A proline just ahead of a valine-rich helix marks this site on D-aminoacyl-tRNA deacylase from Bacteria candidate phyla, with polar and charged loop residues nearby.

Target sequence: MLAVVQRVNSARCFVNGKLTGSITRGIVTFIAVGKNDEVKDAQWMVKKIVNLRLFNDDNYKMNLSLLQIGGEILLIPQFTLYGDCRKGYRPSFSQAAPSEVARVMFSKIVDLLKEYPVKVATGVFGARMQIEVENEGPVTLIISSDDKFGRI

The starting design, an 89-residue helical minibinder: SKRELRREIDRLAEEVIDTQKRLKRVLRRRGKEDELAEAEREIDELREELNEVASKNPEEYTEDEMRRIIAILRKMIRKLRELIAKAEQ

Modelled complex:
């Protein structure tokens, strides 16, 4: 499972010009489900994301988590994070889970996030989305459960 | 109904996740972890077939497309179960 996490002052998702998800201060998380992901990958990723110290304290040190600031999360399904660009100019996505398997795992990630006292907004799985992000810092992190569980 | 077909898709997709986990565990228990890459290749064609059919917003699928998705997911589960049975031998 791969995630790209961005610290934001605000973010929004649109499908066909209609707002489908919106947050203020918090994080945007682009997430890709891997073809070998299990429920433990989702559990680890969610716990990691909500507890990462990404927000500045009064001394401008990244010491506060999403939970500690009462922040919001916009979760965006983004299988293209598994894009392998090493051969030619056409990316390969062979390590991503197939669509409906990925959608079920994405739903499990959303359900796990909702167990925490955080506002959860989402994109629309399988839709063409326009994402507006006000990255603050900037702060952008790449997180892998494949590395954690020894698949890479 | 589309609602019933969607529930079946969700059930089958979850079964794929669980059955893949079981295959990996059986291969490890039997000392056949080196066979994992071949097992993955046998499933990859079905993964590609699924992506060709299931390439849009789930709300936009017709009932016929949903039945095709179900058929492919069932093929994946059967193939995974065959690989588990082979690994147990």
């Amino acid at each position: 499972m791969l995630a790209v996490v961005q610290r934001v002052n605000s973010a929004r998702c649109f499908v066909n010009g209609k707002l489908t998800g919106s947050i203020t201060r918090g994080i945007v998380t682009f997430i890709a489900v891997g073809k070998n992901d299990e429920v433990k990958d989702a559990q680890w990723m969610v716990k990691k994301i909500v507890n990462l110290r990404l927000f500045n304290d009064d001394n401008y040190k990244m010491n506060l988590s999403l939970l500690q600031i009462g922040g919001e999360i916009l979760l965006i399904p983004q299988f293209t994070l598994y894009g392998d660009c090493r051969k030619g100019y056409r990316p390969s996505f062979s390590q991503a889970a197939p669509s409906e398997v990925a959608r079920v795992m994405f739903s499990k990630i959303v359900d796990l996030l909702k167990e925490y006292p955080v506002k959860v907004a989402t994109g629309v799985f399988g839709a063409r989305m326009q994402i507006e992000v006000e990255n603050e810092g900037p702060v952008t992190l790449i997180i892998s459960s494949d590395d954690k569980f020894g698949r890479i | 109904s589309k609602r019933e077909l969607r529930r079946e898709i969700d059930r089958l997709a979850e079964e794929v996740i669980d059955t893949q986990k079981r295959l990996k565990r059986v291969l490890r228990r039997r000392g056949k972890e080196d066979e994992l890459a071949e097992a993955e290749r046998e499933i990859d064609e079905l993964r590609e077939e699924l992506n060709e059919v299931a390439s849009k917003n789930p709300e936009e699928y017709t009932e016929d497309e949903m039945r095709r998705i179900i058929a492919i997911l069932r093929k994946m589960i059967r193939k995974l179960r065959e690989l588990i049975a082979k690994a147990e031998q």

All structures and effects here come from computer prediction, and none has been confirmed by experiment. Each step mutates the best binder so far, called the reference, and is compared with it.

Step 1 changes Glu14 to Gln and Glu40 to Asn. Glu14, on helix 1, rests against target Val104 and forms a salt bridge with target Lys108; Glu40, on helix 2, grazes target Lys35 and Asn36. The modelled interaction gets weaker. Asn40 gains a hydrogen bond to target Asn36, but neutral Gln14 keeps only a hydrogen bond to the lysine, so losing the charge pair probably outweighs the gain.

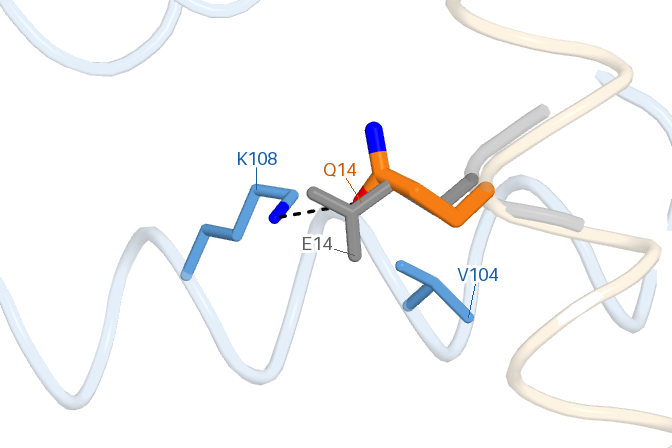
Glu14 to Gln beside target Val104 and Lys108, with the old side chain gray, the new one orange and target residues blue. Each close-up shows one of several predicted models, with close polar atoms joined by dashes; a bond that most other predictions lack is treated as absent in the text.

Step 2 takes Arg6 to Met and Asn57 to Pro. Arg6 has no stable contact, while loop residue Asn57 skims target Val124 through Ala127. Predicted affinity is higher, and this becomes the reference. Pro57 settles against target Gly126 and Ala127, Met6 brushes target Glu100 and Arg103, and binder Tyr61 now hydrogen-bonds to that glutamate. Proline may stiffen the loop in a useful shape.

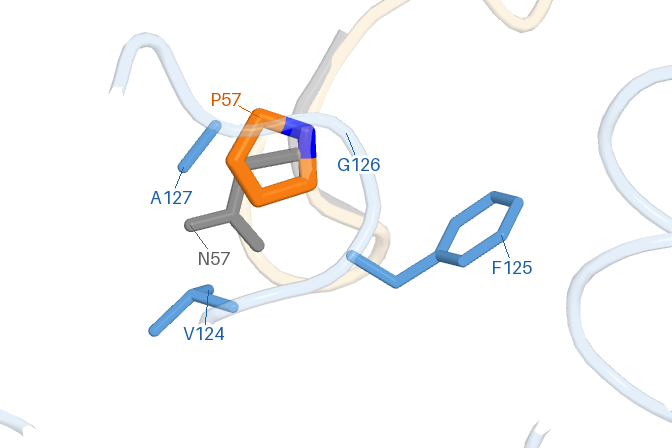
Asn57 to Pro, with target Val124 through Ala127.

Step 3 combines Lys24 to Gln, Arg47 to Tyr and Glu52 to Ala. Lys24 bonds with target Asn36 and Glu38 but sits near target Arg151, Arg47 lies against target Lys35 and Pro98, and Glu52 makes no contact. The calculation favors the set, which is kept. Gln24 retains the hydrogen bond to the Asn36 backbone, and Tyr47 keeps the arginine's packing partners. Relief of repulsion between positive charges is a plausible reason.

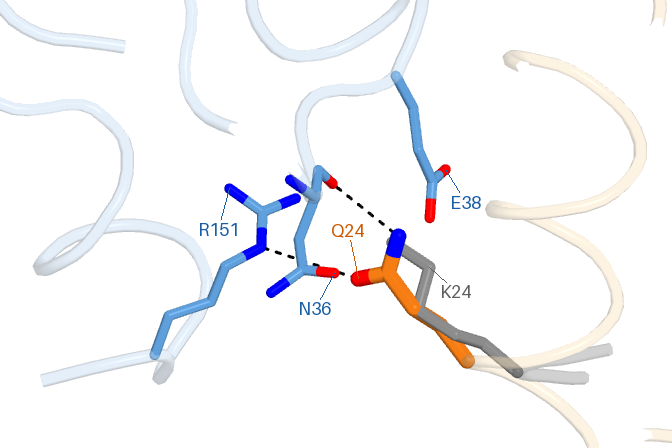
Lys24 to Gln, with target Asn36, Glu38 and Arg151.

Step 4 changes Met6 to Leu, at the interface edge, and Gln20 to Trp, where the glutamine hydrogen-bonds to target Asn36. The pair is expected to hurt. Leu6 only brushes target Arg103, yet Trp20 bonds to both Asn36 and the Lys35 backbone of the target, so the contacts do not explain the decline.

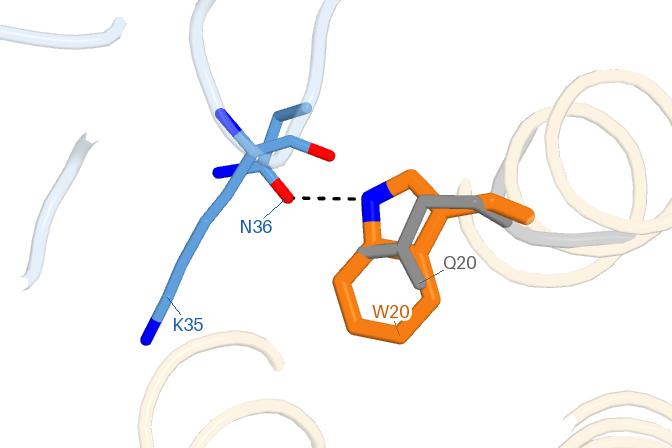
Gln20 to Trp, with target Lys35 and Asn36.

Step 5 alters helix 1 with Ala13 to Leu, Glu14 to Asp and Ile17 to Met. The original residues cover target Val101, Val104, Met105 and Lys108. Predicted affinity is far lower, and the binder can no longer be placed reliably. Leucine may crowd the closely packed helices, and the shorter aspartate may miss the lysine, but these effects cannot be separated.

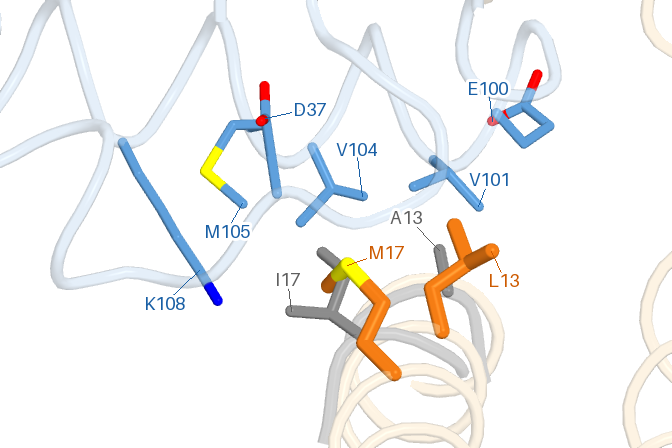
Ile17 to Met and Ala13 to Leu, near target Val101, Val104 and Met105.

Step 6 makes two loop mutations, Ala54 to His and Lys56 to Tyr. The Ala54 backbone hydrogen-bonds to target Ser99, and Lys56 grazes target Gly126. The modelled interaction gets much weaker. His54 loses the bond, Tyr56 adds nothing, and binder Tyr61 stops packing against target Glu100, suggesting that the rings displace the loop.

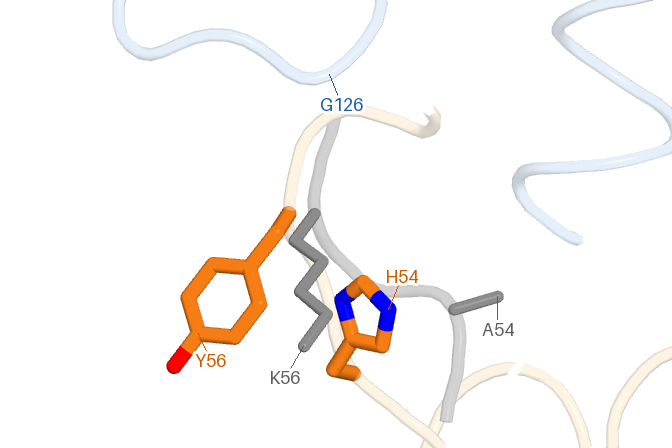
Ala54 to His and Lys56 to Tyr near target Gly126, with the old binder laid onto the new pose.

Step 7 tries Gln24 to Arg, Lys56 to Met and Pro57 to Asn. Gln24 holds target Asn36, Lys56 lies near target Gly126, and Pro57 covers target Val124, Gly126 and Ala127. This is strongly disfavored by the calculation. Arg24 and Met56 both gain contacts, but Asn57 scarcely reaches the target, and binder Ala13, Val16 and Asn51 lose contacts too. Removing the proline may loosen the whole fit.

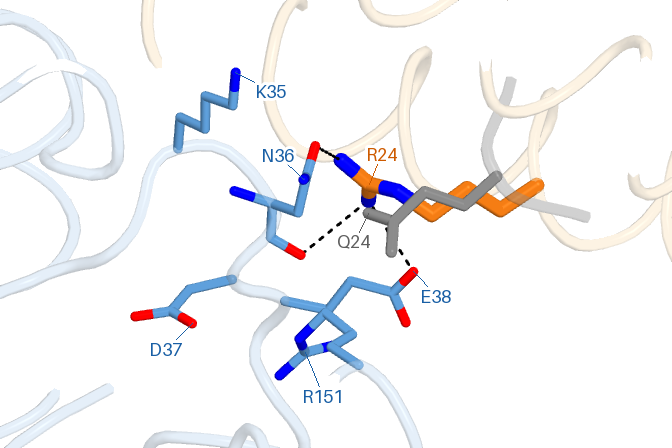
Gln24 to Arg, near target Asn36, Glu38 and Arg151.

Step 8 pairs Lys21 to Glu with Glu40 to Asn. Lys21 leans on target Glu38, while Glu40 has no lasting contact. The pair is predicted to improve binding and is carried forward. Asn40 hydrogen-bonds to target Asn36, binder Leu36 packs there too, and binder Arg28 forms a salt bridge with target Glu38. These gains may offset placing Glu21 beside a like charge. Asn40 also appeared in step 1, but here Glu14 is intact.

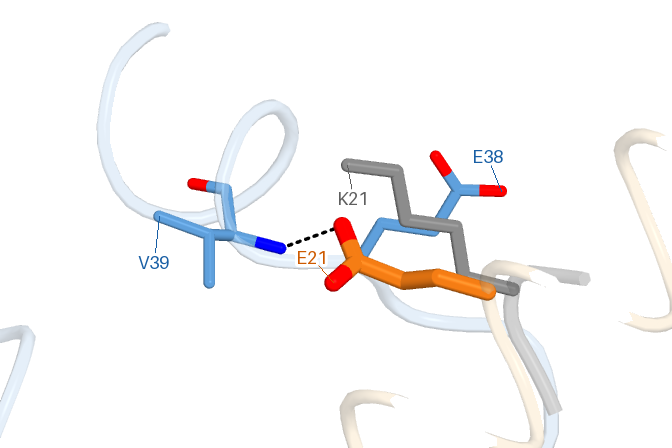
Lys21 to Glu, with target Glu38 and Val39.

Step 9 brings Ala13 to Leu, Asp34 to Glu and Tyr47 to Trp. Ala13 touches target Val104, Tyr47 rests on target Lys35 and Pro98, and Asp34 has no partner. These mutations are expected to hurt badly, and no dependable binding arrangement emerges. Leu13 is shared with step 5, which makes crowding there a suspect, though the larger tryptophan could contribute.

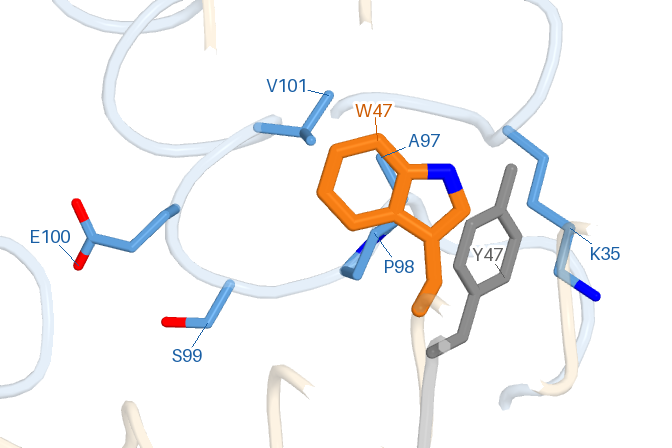
Tyr47 to Trp near target Lys35 and Pro98, with the variant laid onto the earlier design's pose.

Step 10 changes Gln20 to Met, Glu33 to Ala and Glu42 to Gln. By now Gln20 only brushes target Lys35 and Asn36, and neither glutamate engages the target. Predicted affinity is about the same, so the reference stays. Met20 makes equally light contact, suggesting that the amide is dispensable here.

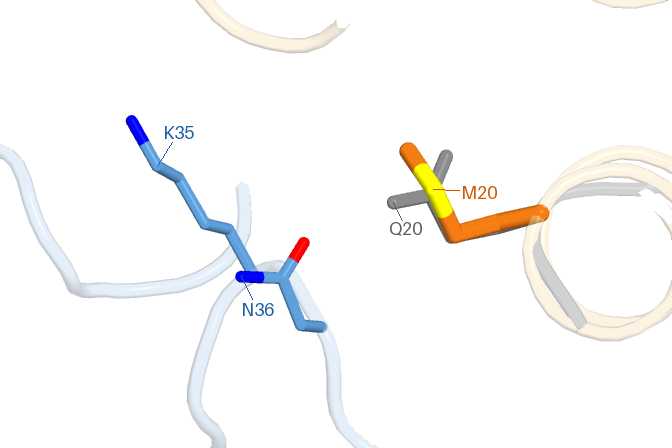
Gln20 to Met, with target Lys35 and Asn36.

Step 11 takes Met6 to His and Glu59 to Ile. Met6 skims target Glu100 and Arg103, as Glu59 does target Val124. The modelled interaction is essentially unchanged, and neither mutation is kept. Both new residues lack stable contacts, so those glancing touches probably matter little.

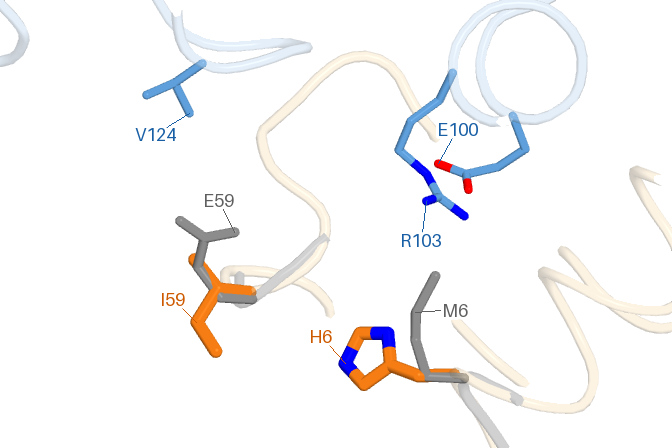
Met6 to His and Glu59 to Ile, with target Glu100, Arg103 and Val124.

Step 12 mutates Glu33 to Ala and Ile43 to Leu on helix 2, and Leu80 to Met on helix 3, all without steady target contact. The calculation is indifferent, and the reference stands. The replacements also stay off the target, which likely explains the tolerance.

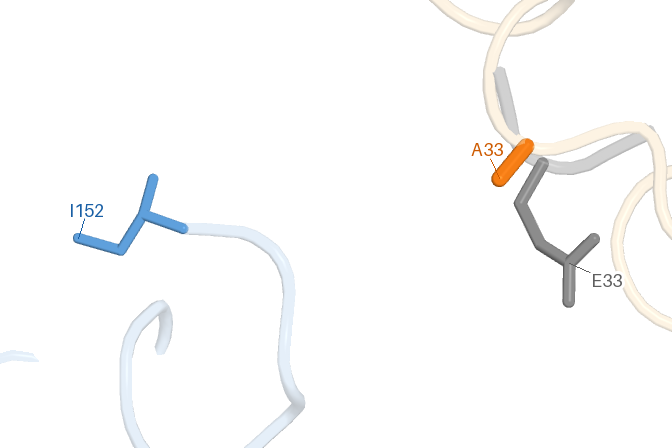
Glu33 to Ala, with target Ile152.

Step 13 combines Asp10 to Thr, Glu33 to Asn and Tyr61 to Trp. Asp10 forms a salt bridge with target Arg103, Tyr61 packs and hydrogen-bonds with target Glu100, and Glu33 is free. The set is predicted to impair binding severely, leaving the binder's placement uncertain. Losing the aspartate's charge, the tyrosine's hydroxyl or both is the likely cause.

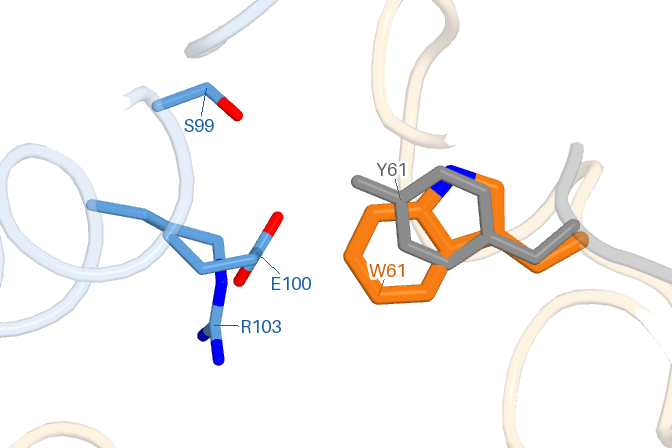
Tyr61 to Trp, with target Ser99, Glu100 and Arg103.

Step 14 tries Glu21 to Met, Leu27 to Ile and Asn51 to His. Glu21 adjoins target Glu38, Leu27 has no partner, and Asn51 lies on target Pro98 while hydrogen-bonding to the target's Ser99 backbone. The modelled interaction becomes far weaker. Met21 removes a like-charge pairing, but His51 only grazes the serine, and binder Gln24, Arg28 and Leu36 lose contacts. Histidine probably cannot reproduce asparagine's bonding geometry.

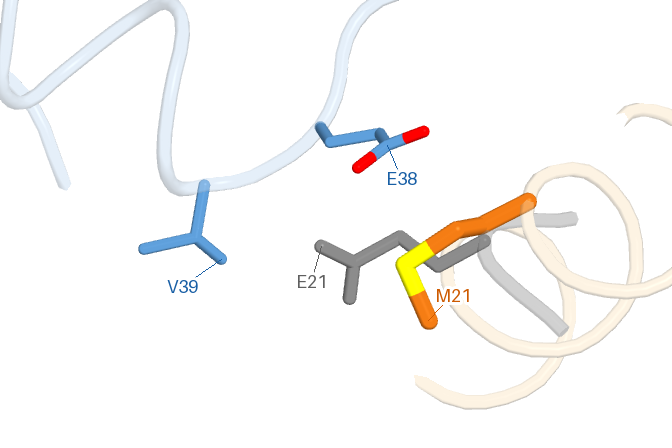
Glu21 to Met, with target Glu38 and Val39.

Step 15 changes Ile17 to Tyr and Asn51 to His. Ile17 nestles among target Val101, Val104 and Met105, while Asn51 holds target Pro98 and Ser99. Predicted affinity is much lower, with no trustworthy pose to inspect. Tyrosine may be too large for that hydrophobic patch, but His51, shared with step 14, could be enough to explain the drop.

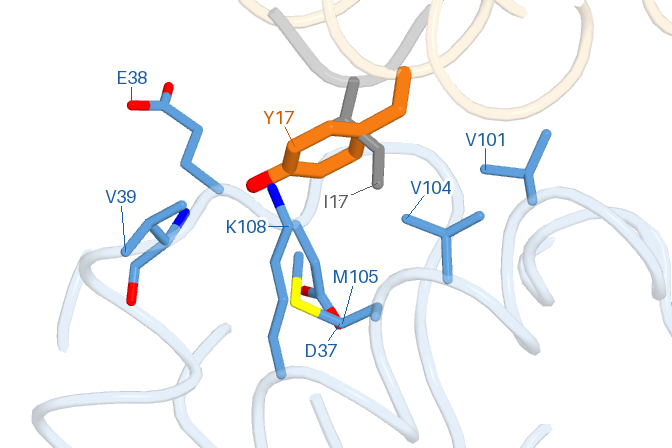
Ile17 to Tyr, near target Val101, Val104 and Met105.

Step 16 makes Gln20 to Met, Glu42 to Gln and Met76 to Ile. Gln20 brushes target Lys35 and Asn36, Glu42 is free, and Met76, on helix 3, just reaches target Pro98 and Val101. The combination is expected to help and becomes the reference. Met20 still touches lightly, Ile76 has no stable contact, and binder Ala13 gains packing against target Glu100. The other two mutations were part of the neutral step 10, which points toward Ile76, perhaps acting through the binder's internal packing.

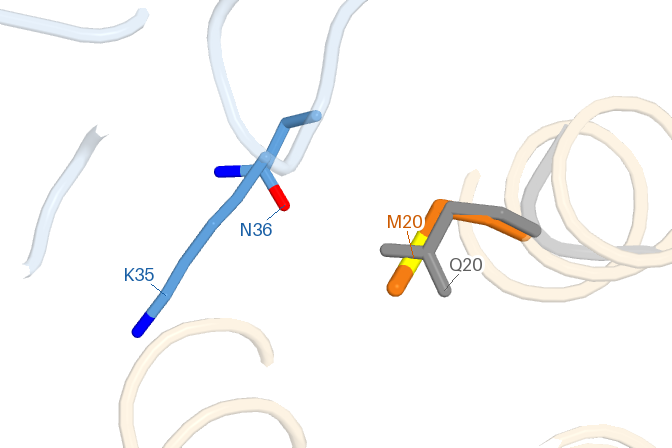
Gln20 to Met, beside target Lys35 and Asn36.

The step 16 design is the best overall, with predicted binding far stronger than at the start. It carries the mutations of steps 2, 3, 8 and 16: SKRELMREIDRLAEEVIDTMERLQRVLRRRGKEDELAEANRQIDELYEELNAVASKPPEEYTEDEMRRIIAILRKIIRKLRELIAKAEQ

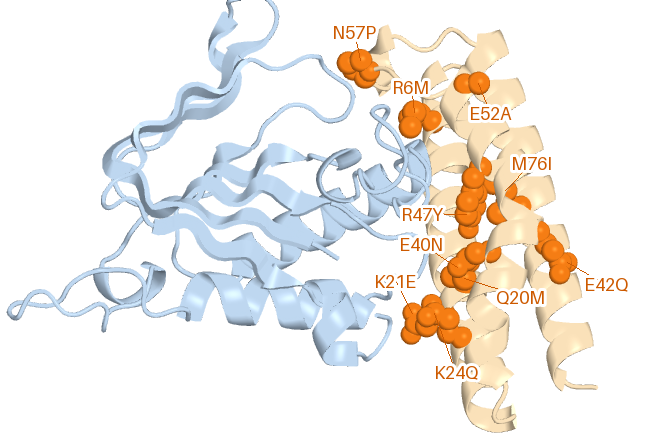
The final complex, with the target pale blue, the binder pale orange and side chains that differ from the start as orange spheres.

Against this target, the predictions favor a compact hydrophobic face, with small Ala13 and branched Val16 and Ile17 covering target Val101, Val104 and Met105. Acidic residues at binder positions 10 and 14 flank it, pairing with target Arg103 and Lys108. Around target Pro98 and Ser99, they favor packing from Tyr47 and Leu50 and hydrogen bonds from Asn51 and the Ala54 backbone. In the binder's loop, Pro57 suits target Gly126 and Ala127, and Tyr61 suits target Glu100. The target's Lys35 and Asn36 are served by binder Asp44 and neutral amides at positions 24 and 40.

The calculations argue against bulkier residues at binder positions 13, 17, 51 and 54, and against giving up Pro57, Tyr61 or the flanking salt bridges, although each warning comes from mutations made in combination. Extra contacts at the rim do not appear to make up for disturbing the center.